Researcher: The target is a carboxylesterase type B domain-containing protein from Archelosauria, possibly just one domain of it: SKTGCWSPELAGKTEAGIVLAHRQMAYVPAVIDGVFIPKKPEELLAAKEFSTVPYIIGVNNNEYGWIIPSVRHVQFPSESVSVVADEYLGDTDDPAELRERFQDMMGDIIFVIPALQVSKYHRDSGAPLYFYEFQHRPSTFKDTKPDFVKADHGDEVGFVFGGPFLRSDATEEEKHLSRTIMKYWANFARNGNPNGEGLVEWPVYDLNDQYLELNLKQKKAEKLKGNRMEFWTKIFPEQVKKITEDRKEHSEL

The starting design is a 65-residue minibinder: QKPKTNRETFIELINLFNQIQDAKLRVQDSLKKLDDPDSDVTEEEVAKEILEYYDLMAEYFKVLS

Predicted structure:
């Protein structure tokens, strides 16, 4: 007889089972959503210290790689689709490049451009801030994420909290990176400045848009996503406005 | 029929993203209503929305790959 028809897989297909499975998968102990701020925004505003408090903010170099975060409603209006495709796709015929550019666009919209906008606002308000781009693909994901994925959304979190020292499969370079990152964060928490003896200099995010590349070896850099910042803050709104106005005039005729 | 151009695929991914965001918000809203004793939202309705969301995610990864 077929008494084994009640497998765990079949049990998960009822309406109640589907809802339960989704609740369990959606319940992620997400400590960080790609932002490292010493105080919650509400606490900063309530303390009237928002413009004077130093903070660390950063992004990963493939924020929309494989993990698909969906923390707020973001949509492309139909009139904007061609504008965005023209900017990001260009004239490539390579499917791998198409994938990379689409992922870059999504990471920019959701994480990188907003993080840079917030960072420029605080810099211009006089608050010292330290910006990073995390660039290391964790070795623990070598067999679970496609080879084209770089530092995905959330990949930096384990390094901040010493994850490599809790796993037998982490490389020695990863343990060193995690120790370095923990030193930067500890220095920052204690002194408002991540820098210290034995560390690569992490510059303040200044008018040259200086930041730190957080990879196995750390390196100063500048002007992260400079052309994309101009696109999203100036070119995109102007182009969409023109398209909307043209469609409106056609419709009224 | 002809293979999709890179531009058509890029636009398809944008459209899938928009649909995924809408589906996610519907699921979130429906889950809140399912927990509300005054709501008439059923587990059947929520499960259907969750399956639509996962179907869209699967299509996204298929096109992305």

How does it sit?

Modeller: All structures and binding effects here are predictions, not measurements. Binder helix 1 lays F10, L13, I14 and F17 against a hydrophobic target surface that includes F76, L89, F102 and M105, then passes the target loop around H73. Helix 2 covers target I18, V19 and H22 and reaches I68 and R99. Each round makes replacements in the reference, the best binder so far.

Researcher: Binder Q21 grazes target S70, R72 and V74. Briefly, what does Q21F do to binding?

Modeller: No predicted effect. The ring lies against target H73, V74 and Q75, but extra bulk on this loop apparently earns little.

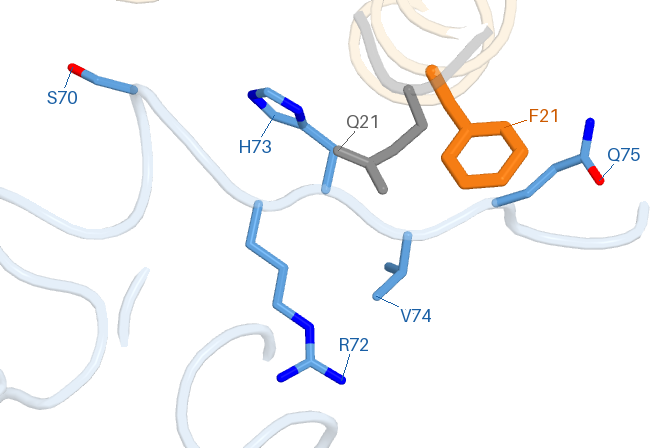
Q21F beside target S70 and R72 to Q75, with the old side chain gray, the new one orange and target residues blue. In every panel, a dashed line is a polar contact in that particular model; only those that persist from model to model count as bonds in the text.

Researcher: Binder E43 rests on target A16. Would E43Q mature affinity?

Modeller: No, predicted affinity stays flat. Glutamine keeps that contact, so the charge seems dispensable.

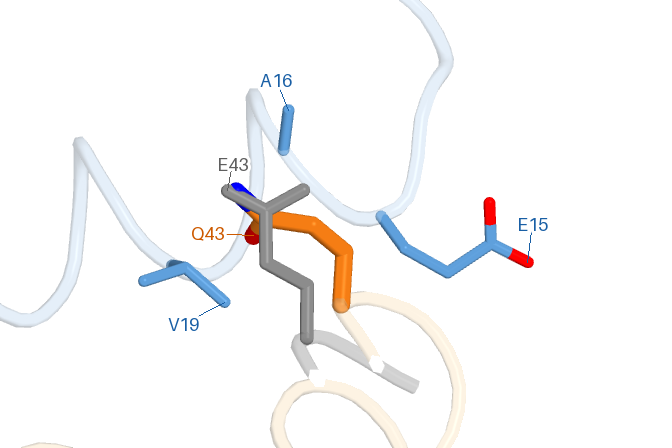
E43Q with target E15, A16 and V19.

Researcher: Binder N18 hydrogen-bonds with target Q75 and F76, and L25 leans on target H73. Is N18S+L25E a better binder than the reference?

Modeller: No, they're predicted to be on par. Both new residues barely reach the target, and binder D22 loses its bond to target Q75. Small packing gains elsewhere may compensate.

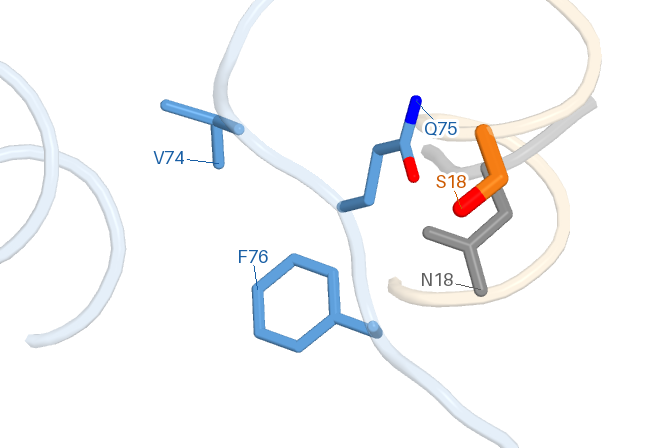
N18S with target V74, Q75 and F76.

Researcher: Binder V46 sits against target V19. Is V46A predicted to be better?

Modeller: No, comparable. Alanine only brushes V19, but binder L34 now meets it, perhaps filling in.

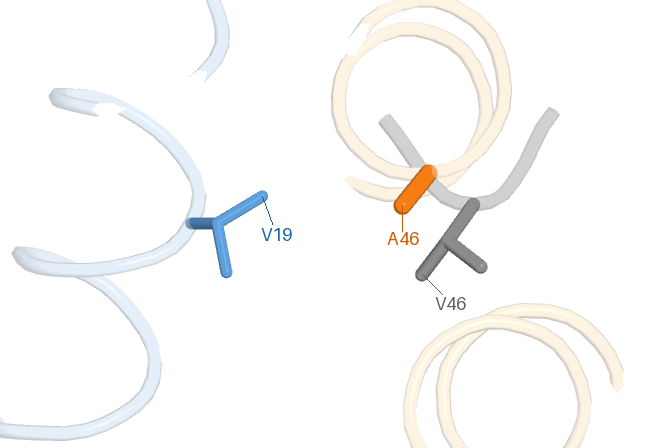
V46A with target V19.

Researcher: Binder F61 lies on target W66 and I68. Which way does binding move with F61D?

Modeller: Upward, in the prediction, so this becomes the reference. Aspartate only skims target C5, while binder Y54 gains target W6 and L10. Losing the ring may let helix 2 settle differently, though the contacts don't establish why that helps.

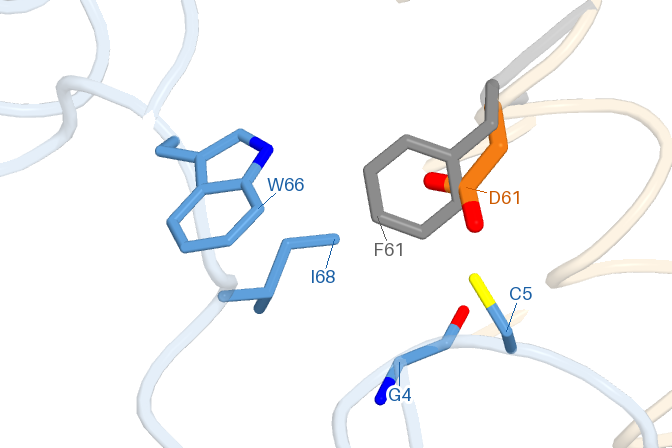
F61D with target G4, C5, W66 and I68.

Researcher: Binder L31 lightly touches target V19, H22 and R23. What consequence does L31W have?

Modeller: Predicted binding weakens. Tryptophan finds no stable contact, and binder Y54 loses target L10. The large ring may fit poorly here.

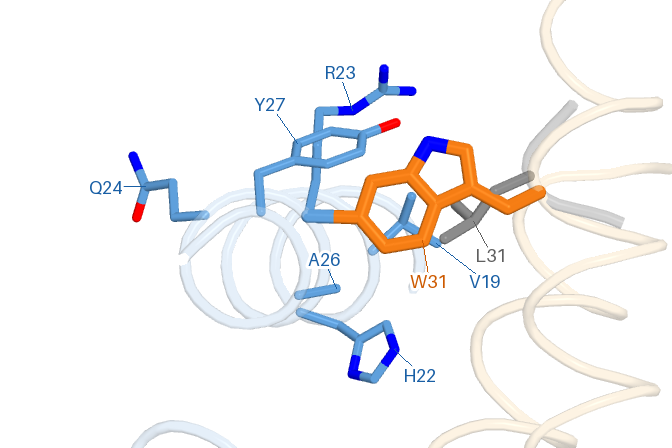
L31W with target V19, H22, R23, Q24, A26 and Y27.

Researcher: Binder E43 meets target A16, and L64 meets target R99. What about E43L+L64F?

Modeller: It impairs predicted binding. Leucine adds target V19, and phenylalanine adds target F102, Q103 and F148. That extra contact doesn't explain the loss, and neither replacement can be blamed alone.

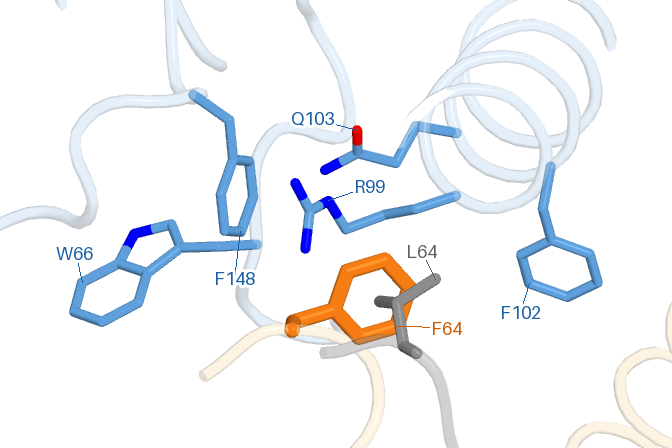
L64F with target W66, R99, F102, Q103 and F148, the old binder laid onto the new pose.

Researcher: Binder F10 nestles among target A85, Y88, L89, L98, F102 and M105, and V46 touches target V19. Would F10M+V46I mature affinity?

Modeller: No, it erodes predicted affinity. Isoleucine keeps V19, but methionine gives up Y88 and M105 while reaching target R101. I suspect a flexible chain fills this pocket less well than a ring, although F10M isn't isolated.

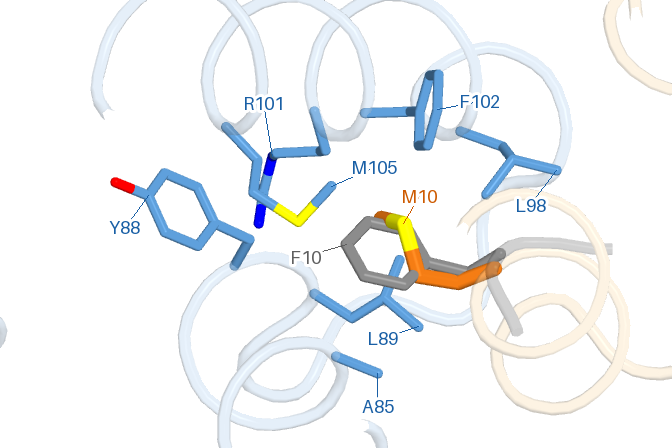
F10M with target A85, Y88, L89, L98, R101, F102 and M105.

Researcher: Binder F17 contacts target V74, F76 and M106, D22 bonds to target Q75, and I50 covers target I18, V19 and H22. Does F17Y+D22E+I50A beat the reference?

Modeller: No, it's predicted to be poorer. Tyrosine keeps its neighbours and bonds to the V74 backbone, but glutamate loses the Q75 bond and alanine hardly reaches I18. Those losses, or the cost of burying a hydroxyl, could be responsible.

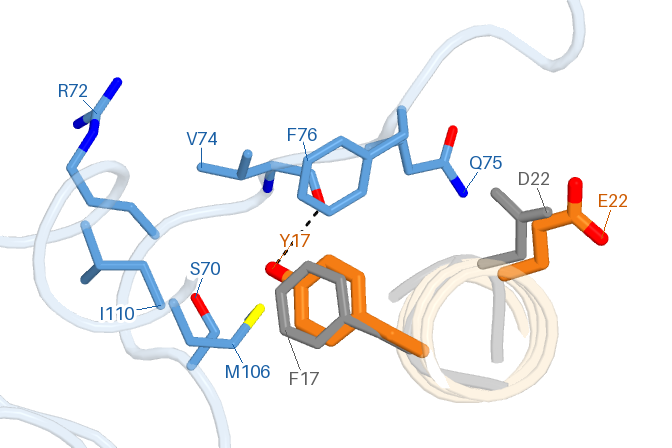
F17Y and D22E with target S70, R72, V74, Q75, F76, M106 and I110.

Researcher: Binder F10 fills its pocket, I14 touches target F76, V81 and M105, and Y60 touches target F102. Is F10D+I14E+Y60F predicted to be better?

Modeller: No, far worse, and the binder can't be placed reliably. Forcing carboxylates into a hydrophobic surface is the likely cause, since they must shed water for little return. The share due to Y60F is unknown.

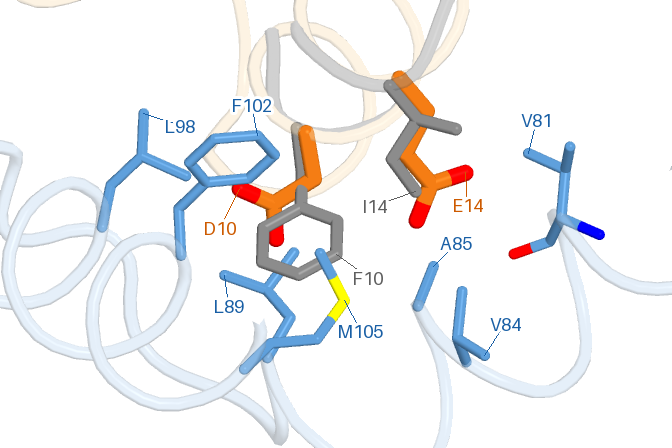
F10D and I14E, laid onto the earlier design's pose, with target V81, V84, A85, L89, L98, F102 and M105.

Researcher: Binder T9 touches target L98, F17 touches target V74, F76 and M106, and V46 touches target V19. Where does binding go with T9K+F17V+V46A?

Modeller: Nowhere; the prediction stays flat. Lysine keeps L98, alanine barely meets V19, and valine contacts target F102 and M106. Position 17 apparently needn't be aromatic.

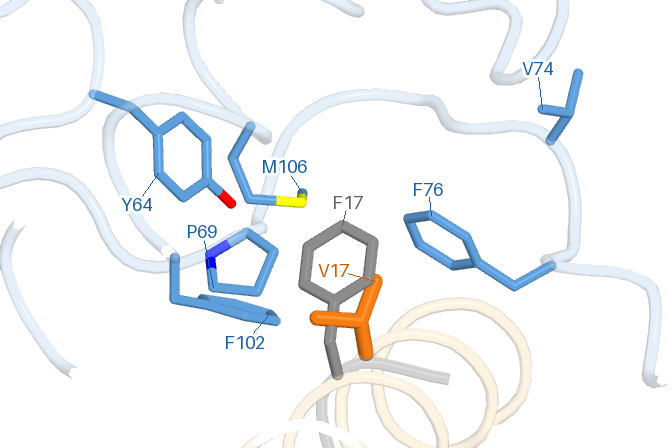
F17V with target Y64, P69, V74, F76, F102 and M106.

Researcher: Binder L13 rests on target F102, K24 grazes target S70 and R72, and E44 lies near the like-charged target E15. What follows from L13F+K24E+E44D?

Modeller: Predicted binding becomes much weaker. Phenylalanine adds target L98, glutamate bonds to S70, and aspartate still faces E15. Crowding at position 13 is conceivable, but the contacts don't account for so large a drop.

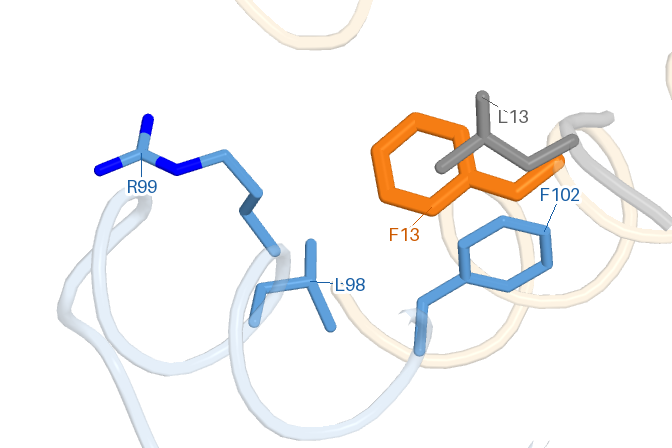
L13F with target L98, R99 and F102.

Researcher: Back to binder V46, on target V19. Briefly, V46T?

Modeller: No effect is predicted. Threonine has a similar branched shape and keeps the contact.

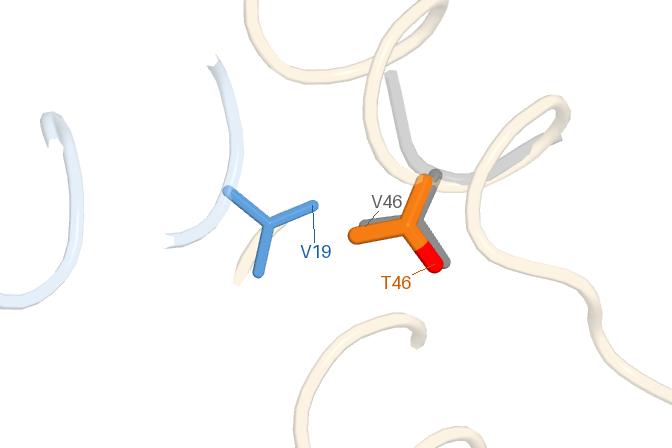
V46T with target V19.

Researcher: Binder V46 and I50 share target V19, and I50 also touches target I18 and H22. Would V46Y+I50Q mature affinity?

Modeller: No, computed affinity holds level. Neither new residue stays on the target, and the salt bridge from binder D35 to target R23 goes. This patch may contribute little, or a new bond from binder K24 to the target V71 backbone may offset the losses.

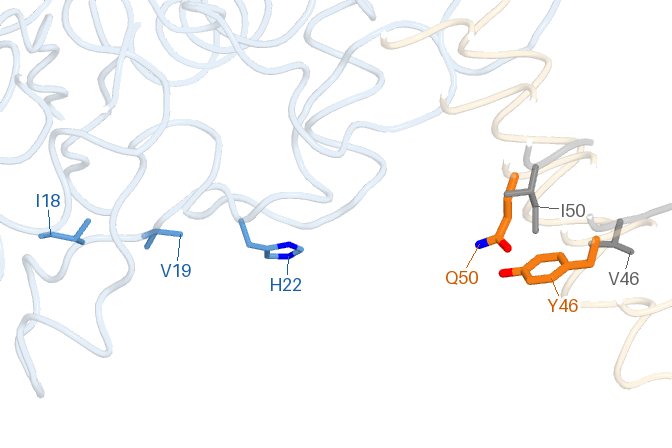
V46Y and I50Q with target I18, V19 and H22.

Researcher: Binder N15 has no lasting contact, and A58 brushes target W6. Is N15D+A58M better than the reference?

Modeller: No, they're on par in the prediction. Aspartate stays free and methionine just grazes target T3, so probably neither engages enough to matter.

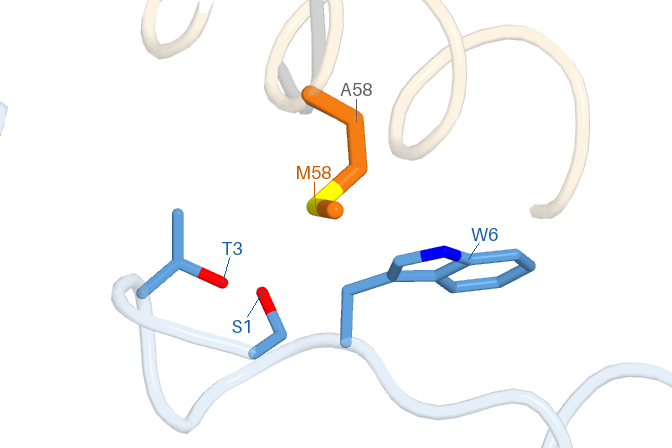
A58M with target S1, T3 and W6.

Researcher: Binder N18 bonds with target Q75 and F76, while M57 skims target G4. Is N18S+M57L predicted to be better?

Modeller: No, worse. Serine loses those bonds and leucine scarcely reaches target I68. The lost bonds are a plausible cause, but N18S was tolerated alongside L25E, so context or M57L may matter.

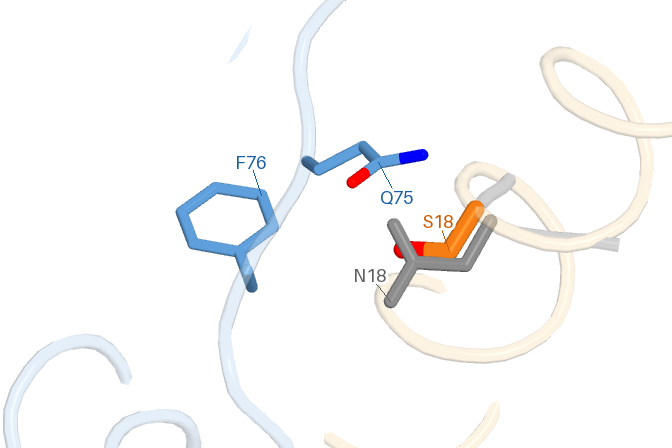
N18S with target Q75 and F76.

Researcher: Binder F17 lies on target V74, F76 and M106, and Q21 on target Q75. Which way does F17I+Q21S move binding?

Modeller: Upward, as modelled, and both carry forward. Isoleucine keeps the old contacts and adds target F102, while serine touches target H73 and bonds to the V74 backbone. Smaller side chains may let the loop fit closer, but the credit can't be divided.

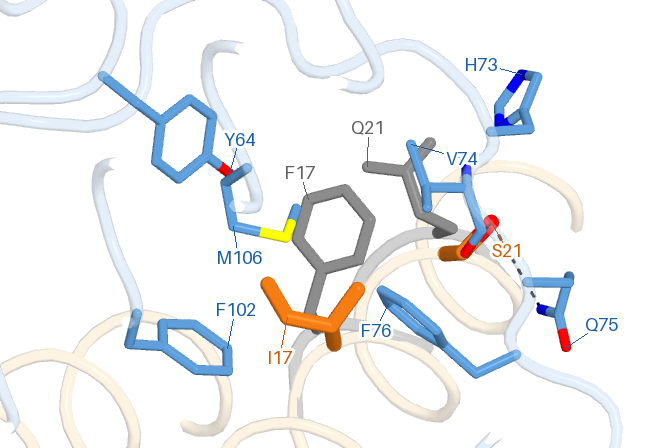
F17I and Q21S with target Y64, H73 to F76, F102 and M106.

Researcher: Binder N15 and Q28 make no regular contact, and K24 grazes target S70 to H73. What consequence does N15Y+K24N+Q28D have?

Modeller: Predicted binding strengthens, making this the reference. Tyrosine rests on target V81, asparagine bonds to target R72 and the V71 backbone, and aspartate forms a salt bridge with R72. Trading a nearby positive charge for partners to that arginine plausibly helps, though no replacement is isolated.

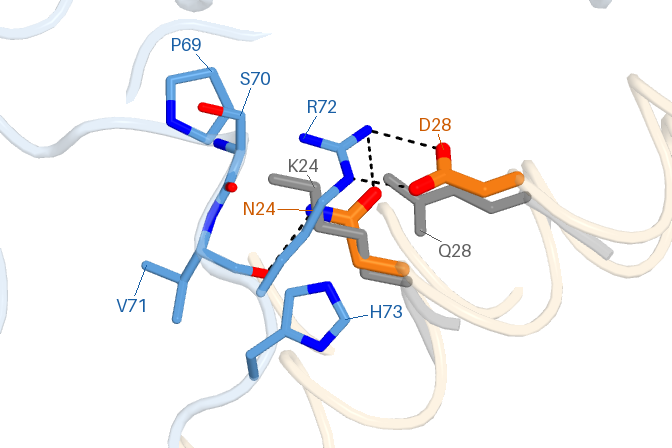
K24N and Q28D with target P69 to H73.

Researcher: Which design is best overall?

Modeller: That one, combining N15Y+F17I+Q21S+K24N+Q28D+F61D. It has a confidently modelled interface and is predicted to bind far better than the start: QKPKTNRETFIELIYLINQISDANLRVDDSLKKLDDPDSDVTEEEVAKEILEYYDLMAEYDKVLS

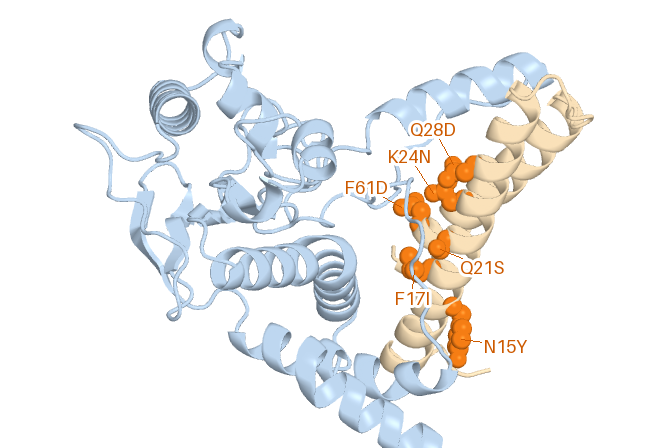
The whole final complex, target pale blue and binder pale orange, with side chains that differ from the start as orange spheres.

Researcher: So what does this target want from a binder?

Modeller: The predictions favor a hydrophobic stripe on helix 1, with binder F10, L13, I14 and I17 facing the target surface around F76, L89, F102 and M106, and Y15 on target V81. Along the target loop from V71 to F76, they favor compact polar partners: binder N18, S21, D22 and N24, with D28 opposite target R72. Much of this evidence comes from combined replacements.

On helix 2, they favor aspartate over phenylalanine at 61 and tolerate variety at 46. They argue against tryptophan at 31 and, with the blame less certain, against acids at 10 and 14 or added bulk at 13 and 64. More contact alone doesn't reliably improve predicted binding.